# Reading a nanobody interface on a fish chemokine

The target is a C-X-C motif chemokine 11-like protein from Cyprinidae, the carp family. The site spans a set of strands, neighbouring loops and the C-terminal helix. The binder is a 124-residue nanobody, numbered sequentially rather than by an antibody scheme.

Target sequence: MEVEGQNKFHKGRCLCADKGVDVVLPKNIEKFEIIPPSPSCGKQEIIVTLKSTERKCLNPESKFTQNFIKRALEKI

Starting nanobody: QVQLVESGGGLVQAGGSLRLSCAASRRLDSFNIMAWFRQAPGKEREFVAKILIIFDSTTYGDSVKGRFTISRDKGKNTVYLQMDSLKPEDTAVYYCAALGGGRVRVSRNRADYWGQGTQVTVSS

In silico complex, binder last:
Amino acid sequence: MEVEGQNKFHKGRCLCADKGVDVVLPKNIEKFEIIPPSPSCGKQEIIVTLKSTERKCLNPESKFTQNFIKRALEKI
Amino acid sequence: QVQLVESGGGLVQAGGSLRLSCAASRRLDSFNIMAWFRQAPGKEREFVAKILIIFDSTTYGDSVKGRFTISRDKGKNTVYLQMDSLKPEDTAVYYCAALGGGRVRVSRNRADYWGQGTQVTVSS
């Protein structure tokens, strides 16, 4: 089983094969999805879709990820 | 179909406390944000507090910071707003709101679900 943080998803239960990348350029992010833990995957997953349409898993524990999510979920 | 139901509102004297509850019809970890807003007659809706579910990270409006606390029970579908040191200007209808899980666009977010509200009245 091959596991990488970019554009490859873990086979089986979780979508992300590893923790994911610690940082991406914020201006390149089009959207993101937060997937809660479930019986099939016990870890929190954060997947971004870039403007290039490429998808990457973000490390939920990185400072970049936490700051990005907090800012993106700030209401206008 | 998501339902949010607020409870715990009422009449209280200034300096007193109230605890509001918001029961959700789904698990809280299926939402990105749970929040409280309030609206007094003739005024625009005001942000009170929010909790970012993934990180249990809380944020407060300037007018309530230090006096109100948002929290949740793990294992329950309920979010709380503990309101202490209440002032007459806290009188309003308080609304529970949620931003659903799933795909979120970076440049635009607004709450997907709203409760019906619960009245809080703080007398002098």
């Amino acid at each position: 089983m091959e596991v990488e943080g970019q554009n490859k998803f873990h086979k089986g239960r979780c979508l992300c094969a590893d923790k994911g990348v610690d940082v991406v350029l914020p201006k390149n992010i089009e959207k993101f999805e937060i997937i809660p833990p479930s019986p099939s995957c016990g870890k929190q997953e954060i997947i971004v879709t870039l403007k290039s349409t490429e998808r990457k898993c973000l490390n939920p524990e990185s400072k970049f990820t936490q700051n990005f999510i907090k800012r993106a979920l700030e209401k206008i | 179909q998501v339902q949010l139901v607020e409870s715990g509102g009422g009449l209280v004297q200034a300096g007193g406390s109230l605890r509001l509850s918001c029961a959700a019809s789904r698990r809280l970890d299926s939402f990105n944000i749970m929040a409280w807003f309030r609206q007094a007659p003739g005024k625009e809706r005001e942000f009170v507090a929010k909790i970012l579910i993934i990180f249990d990270s809380t944020t407060y409006g300037d007018s309530v910071k230090g006096r109100f606390t948002i929290s949740r029970d793990k294992g329950k579908n309920t979010v709380y707003l503990q309101m202490d040191s209440l002032k007459p200007e806290d009188t309003a209808v308080y609304y529970c709101a949620a931003l659903g899980g799933g795909r979120v666009r970076v440049s635009r977010n607004r709450a997907d679900y709203w409760g019906q509200g619960t009245q809080v009245t703080v007398s002098s």

Every structure here is computed, and each binding verdict comes from those models rather than from measurement. Each variant changes the working design, the best nanobody so far, and is compared with it.

## F55N

For binding to the target, is the F55N variant an upgrade or a downgrade?

Prediction: A downgrade. In CDR2, F55 rests against Q66 and I69 on the target's helix. With asparagine, the model cannot place the binder reliably. A small polar amide is probably a poor substitute for a ring covering that surface, so F55 stays.

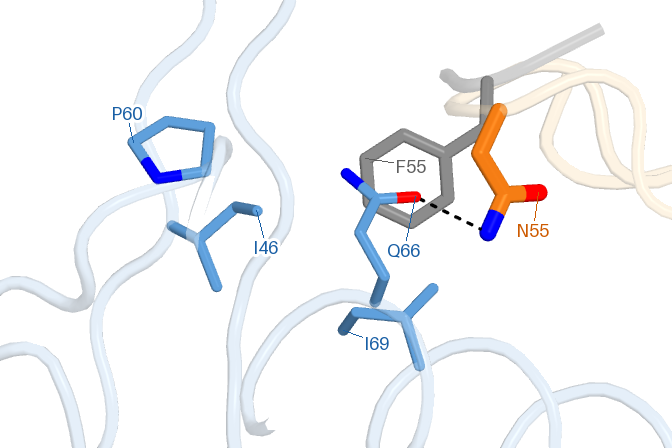
F55N near target I46, P60, Q66 and I69, with the old side chain gray, the new one orange and target residues blue. In every panel, a dashed line is a polar contact in that particular model; some don't hold up in repeat predictions, and the text doesn't count them.

## N32Y, K50W and N109S

Would N32Y, K50W and N109S together be a gain or a loss for binding?

Prediction: A loss, with no dependable binding pose. The binder's N32 (CDR1) and N109 (CDR3) only graze the target, whereas K50 (CDR2) hydrogen-bonds to the backbone of target L73. Replacing that flexible, charged donor with a bulky ring may matter, but the three changes cannot be separated. None is kept.

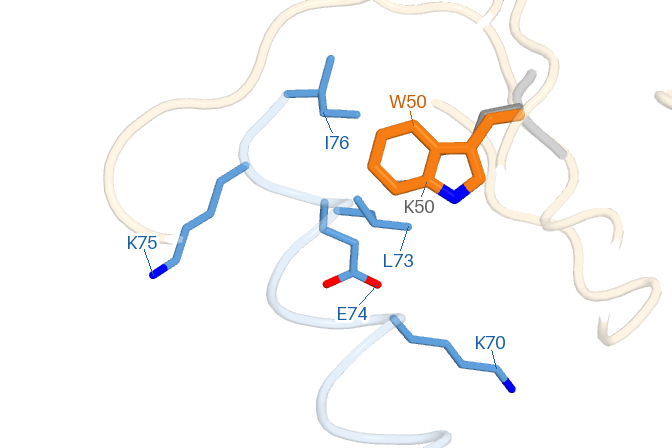
K50W beside target K70, L73, E74, K75 and I76.

## R103E

Would the binder bind better or worse after R103E?

Prediction: Much better. R103, in CDR3, holds its positive charge close to target K31. Glutamate forms a salt bridge with that lysine and a hydrogen bond to target T49. Turning repulsion into attraction likely outweighs the new proximity to the target's negative E33. Binder V106 and R108 also gain contacts at the target's C-terminal end. E103 enters the working design.

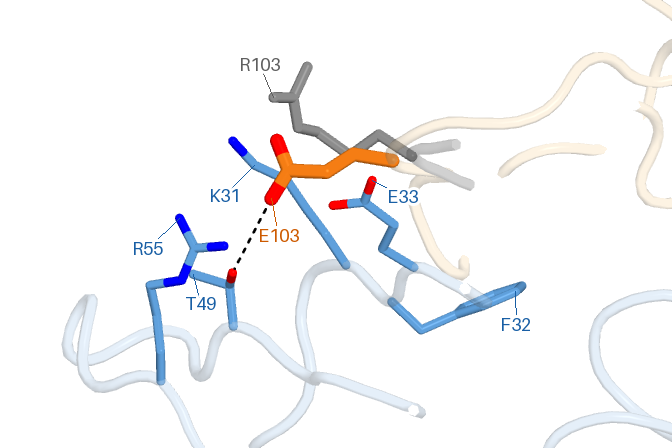
R103E among target K31, F32, E33, T49 and R55.

## S57K

What happens to affinity when S57K is introduced?

Prediction: Affinity falls. S57, in CDR2, just brushes target K70, while lysine finds no lasting partner, and binder F55 loses touch with target Q66. A positive charge near the target's lysine may be unwelcome, though no direct clash appears. Serine stays.

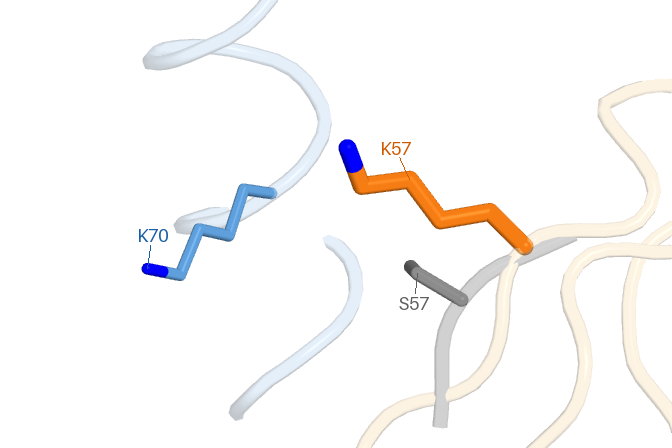
S57K and target K70.

## L99M, V104F and R110Y

If we introduce L99M, V104F and R110Y, does binding go down?

Prediction: Yes, it drops sharply, and the binder's placement becomes uncertain. All three lie in CDR3. L99 contacts target I76, which R110 hardly reaches. V104 lies against target F32 and pairs with it backbone to backbone, as neighbouring strands do. A large ring might disturb that pairing, but any of the changes could be responsible. The set is dropped.

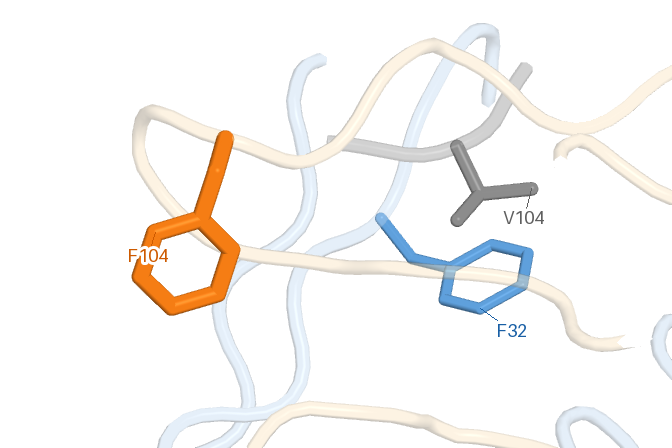
V104F near target F32, with the variant laid onto the working design's pose.

## N32L, V104T and N109P

Is the variant with N32L, V104T and N109P an upgrade or a downgrade?

Prediction: A large downgrade. Locally it looks reasonable: T104 keeps valine's contacts with target F32, L32 settles against target I34 and L73, and P109 against target K75 and I76. Elsewhere, binder V106 loses its hydrogen bond to target K75, R108 leaves target I76, and I54 leaves target Q44. Proline may reshape CDR3, although this variant cannot establish that. The working design stands.

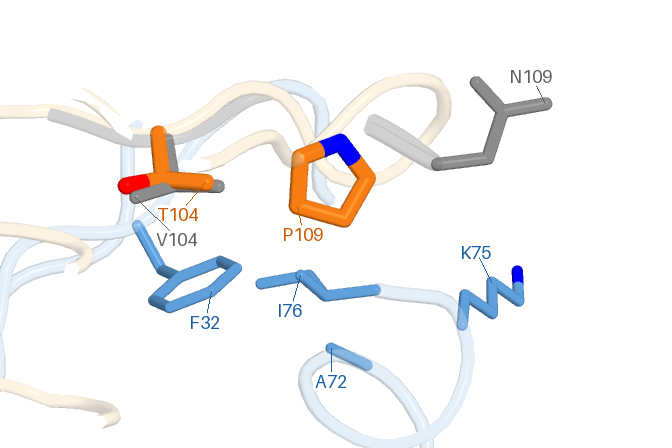
V104T and N109P with target F32, A72, K75 and I76.

## I54W

Would I54W be a gain or a loss for binding?

Prediction: A loss. I54, in CDR2, sits against target I34 and Q44. Tryptophan keeps both and extends to target I46, P60 and I69. However, binder L52, L99 and V106 lose contacts with target K70, I76 and K75, respectively. The large ring seems to win its extra surface by shifting the rest of the binder. Isoleucine stays.

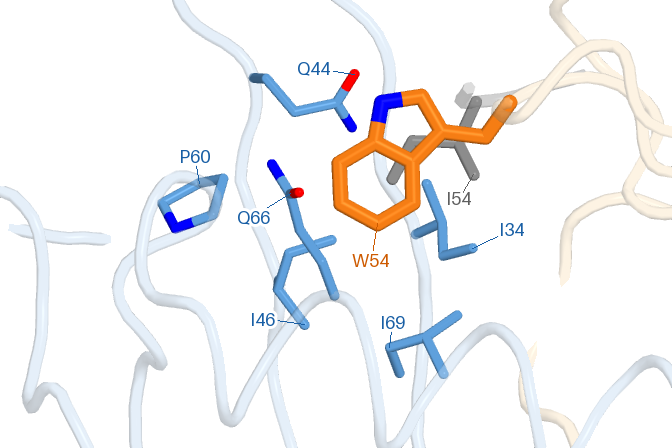
I54W among target I34, Q44, I46, P60, Q66 and I69.

## K50I

Would the binder bind better or worse after K50I?

Prediction: Much worse. In the working design, K50 hydrogen-bonds to the backbone of target L73, E74 and I76. The end of a helix exposes carbonyl oxygens, which suit a positively charged donor. Isoleucine cannot make those bonds and scarcely reaches target L73. Their loss probably explains the decline, and fits the earlier result with the variant containing K50W. Lysine stays.

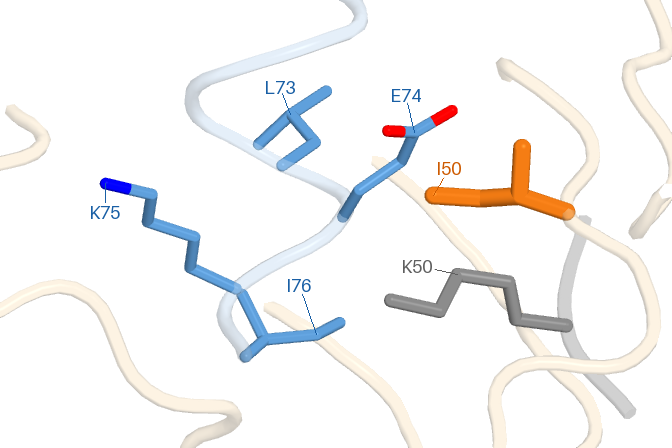
K50I beside target L73, E74, K75 and I76.

## L52A

What happens to affinity when L52A is introduced?

Prediction: Affinity falls steeply. L52, in CDR2, lies against K70 and L73 on the target's helix. Alanine only skims target L73, and binder F55 loses target Q66. The position apparently needs enough nonpolar bulk to reach the helix, so leucine is retained.

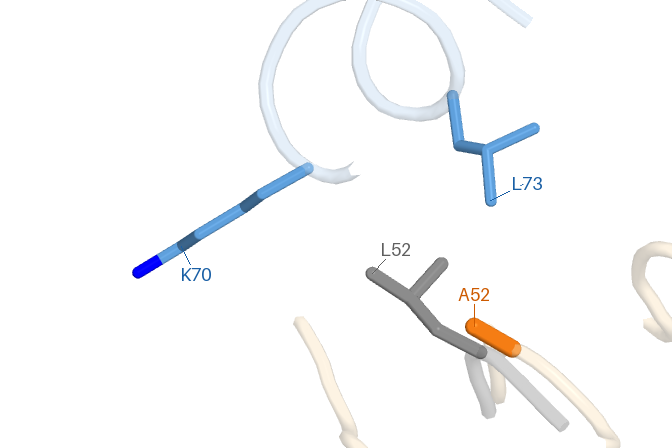
L52A facing target K70 and L73.

## L99A

If we introduce L99A, does binding go down?

Prediction: Yes, it drops. Both leucine and alanine at this CDR3 position touch target I76, so the contacts give no clear explanation. Leucine may simply cover that nonpolar residue more fully. L99 stays.

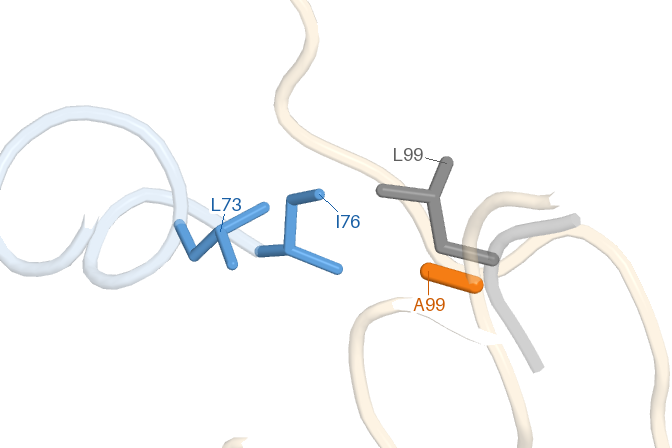
L99A near target L73 and I76.

## D29Y, V106R and R110P

Is the variant with D29Y, V106R and R110P an upgrade or a downgrade?

Prediction: A large downgrade, without a trustworthy pose. Binder D29 (CDR1) and R110 are peripheral, but V106 is central. It nestles against target I29, E30, F32 and F68, with backbone hydrogen bonds to target E30 and K75. A long, charged arginine seems ill suited to this largely nonpolar spot, though the proline or tyrosine could also contribute. All three are discarded.

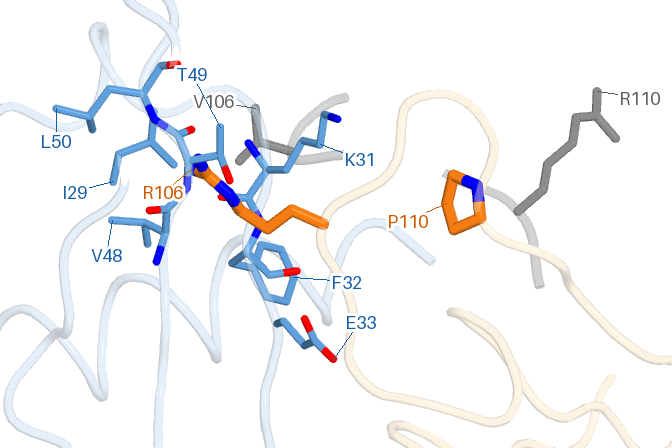
V106R and R110P, laid onto the working design's pose, with target I29, K31, F32, E33, V48, T49 and L50.

## L52P, R105G and R108K

Would L52P, R105G and R108K together be a gain or a loss?

Prediction: A loss. Like alanine, proline at binder position 52 makes little contact with the helix. In CDR3, glycine removes R105's salt bridge to target E30, while K108 still touches target I76. Binder E103 also loses its salt bridge to target K31. Lost packing and lost charge pairing are both plausible causes, and the working design is unchanged.

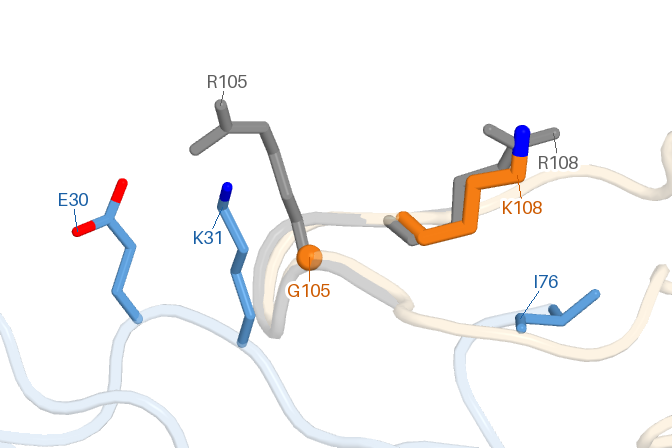
R105G and R108K with target E30, K31 and I76.

## I33V

Would the binder bind better or worse after I33V?

Prediction: Better. This CDR1 position contacts target L73 and I76 with either side chain, so the contacts do not explain the gain. Valine keeps the branched, nonpolar character with one carbon fewer, perhaps easing the fit against the helix. V33 joins the working design.

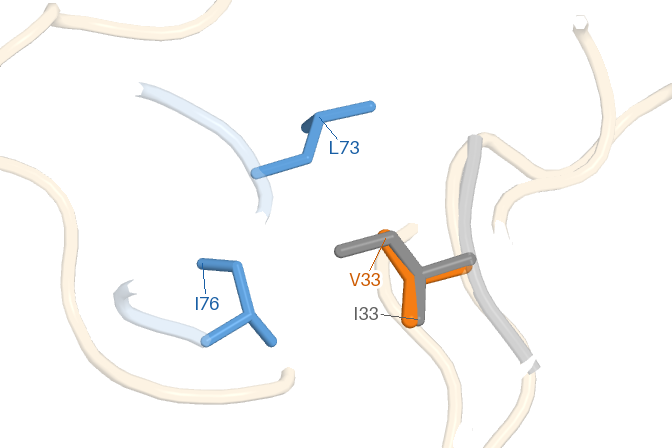
I33V facing target L73 and I76.

## L52F, I54L and V104R

What happens to affinity when L52F, I54L and V104R are introduced?

Prediction: Affinity falls steeply. F52 still meets target K70 and L73, and R104 still pairs with target F32. L54 keeps target I34 but trades Q44 and I46 for P36. Meanwhile, binder K50 loses its bond to target I76, and E103 its salt bridge to target K31. The new shapes may unsettle the wider interface, but no single change can be blamed. None is kept.

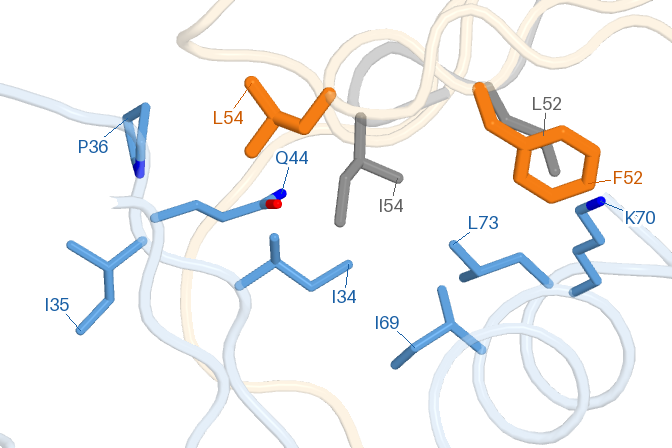
I54L and L52F among target I34, I35, P36, Q44, I69, K70 and L73.

## N109V

If we introduce N109V, does binding go down?

Prediction: No, it holds about steady. N109 touches target K75, and valine adds the target's nonpolar L73 and I76. In exchange, binder K50 loses its bond to target I76, and R108 its contact there. The effects appear to cancel, so the working design keeps asparagine.

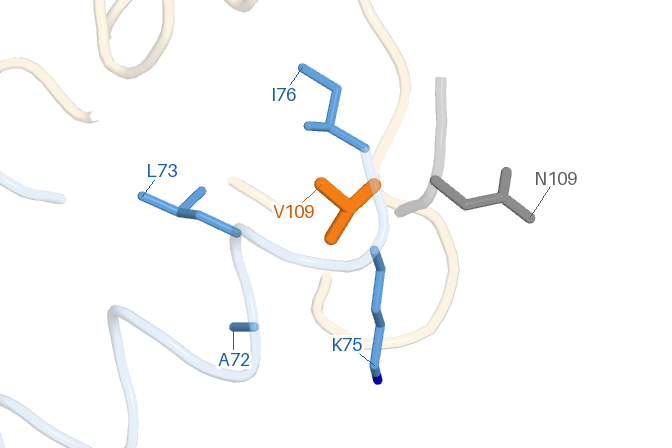
N109V near target A72, L73, K75 and I76.

## N32I, G102Y and N109D

Is the variant with N32I, G102Y and N109D an upgrade or a downgrade?

Prediction: A large downgrade. In CDR3, G102 only grazes the target, whereas tyrosine gains a backbone hydrogen bond with target I34 and rests on target P36. Binder I32 also meets target I34, but D109 has little hold on target K75. Binder K50, I54 and F55 each lose a contact, suggesting that the new interactions displace established ones. The set is left behind.

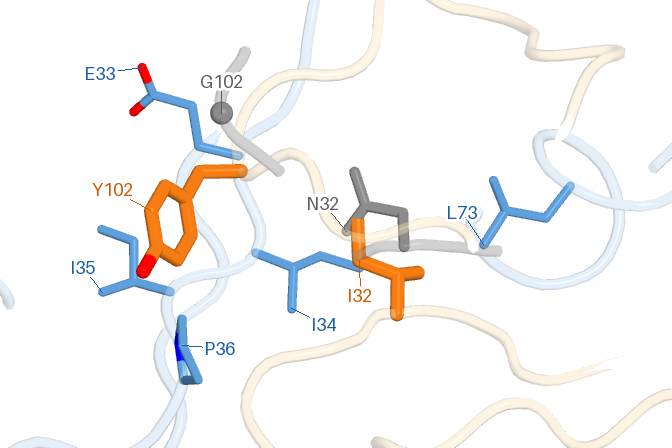
G102Y and N32I with target E33, I34, I35, P36 and L73.

## S30D, E103W and N109V

Would S30D, E103W and N109V together be a gain or a loss?

Prediction: A gain. W103 gives up glutamate's salt bridge but spreads across the target's strands, touching K31, F32, E33, I47, V48, T49 and R55 and hydrogen-bonding to E33. A flat ring suits such a surface, since even charged side chains have nonpolar stems. V109 contacts target K75 and I76, and binder framework residue F37 now reaches I76 too, although K50 loses its bond to target L73. In CDR1, neither S30 nor D30 makes steady contact.

Tryptophan is a plausible contributor, especially as N109V alone was neutral, but this variant does not isolate it. All three changes carry forward.

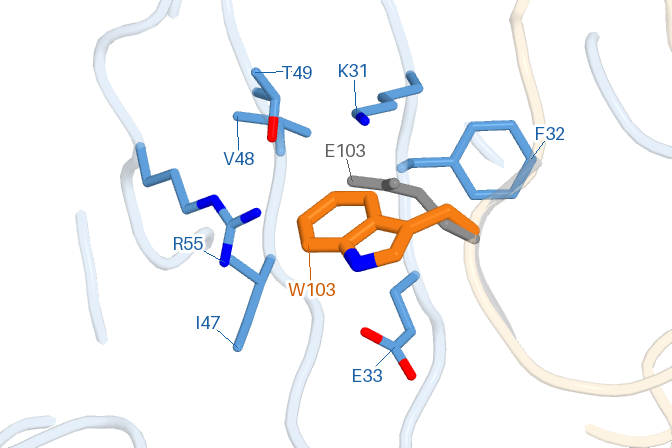
E103W among target K31, F32, E33, I47, V48, T49 and R55.

## D30S

Would the binder bind better or worse after D30S?

Prediction: Worse. Restoring serine isolates one of the previous changes and indicates that aspartate helps in this setting. Neither residue steadily touches the target, so any effect is probably indirect, perhaps through the shape or charge of CDR1. Binder K50 also loses its bond to target I76. D30 stays.

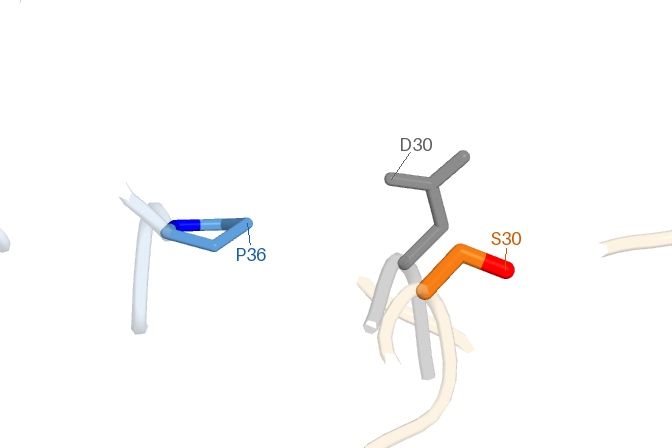
D30S and target P36.

## G102N

What happens to affinity when G102N is introduced?

Prediction: Affinity falls. Asparagine, like glycine, only brushes target F32 and E33. Elsewhere, binder K50 loses its bond to target I76, F37 leaves that residue, and I54 leaves target Q44. Glycine may allow CDR3 a backbone shape that larger residues resist, which would also fit the variant containing G102Y. G102 stays.

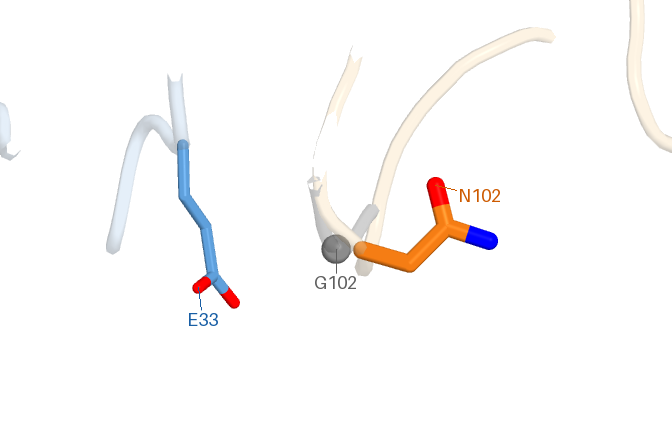
G102N beside target E33.

## The resulting design

The best design overall carries S30D, I33V, R103W and N109V relative to the start. It is predicted to bind far better than the starting nanobody, with a confidently modelled interface.

Final nanobody: QVQLVESGGGLVQAGGSLRLSCAASRRLDDFNVMAWFRQAPGKEREFVAKILIIFDSTTYGDSVKGRFTISRDKGKNTVYLQMDSLKPEDTAVYYCAALGGGWVRVSRVRADYWGQGTQVTVSS

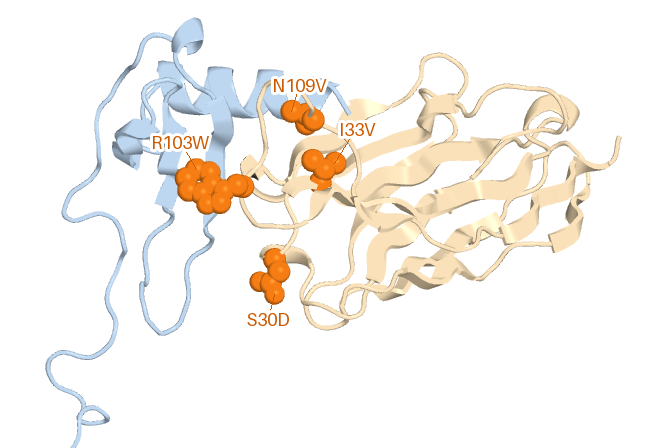
The whole final complex, with the target pale blue, the binder pale orange and side chains that differ from the start as orange spheres.

## What this target wants

Along the target's strands, the predictions favor a CDR3 that pairs backbone to backbone with target E30 and F32. Compact valines at binder positions 104 and 106 suit this arrangement, with R105 forming a salt bridge to target E30 and glycine at 102. At binder position 103, glutamate is favored over arginine beside target K31, and the best design uses a broad tryptophan.

Along the helix, they favor K50 donating hydrogen bonds to the target's C-terminal backbone, and fitted nonpolar side chains: V33 and L99 by target I76, L52 against target K70 and L73, and F55 over target Q66 and I69. Nearby, binder I54 fits target I34 and Q44, while D30 appears to help without steady contact.

The predictions argue against removing the binder's lysine at 50, shrinking 52 or 99, putting a small polar residue at 55, enlarging 54 or 102, and placing positive charge at 57 or 103. Changes at 104 and 106 fare poorly too, though only tested alongside others. Extra contact at one position is a doubtful bargain when it loosens the binder's hold elsewhere.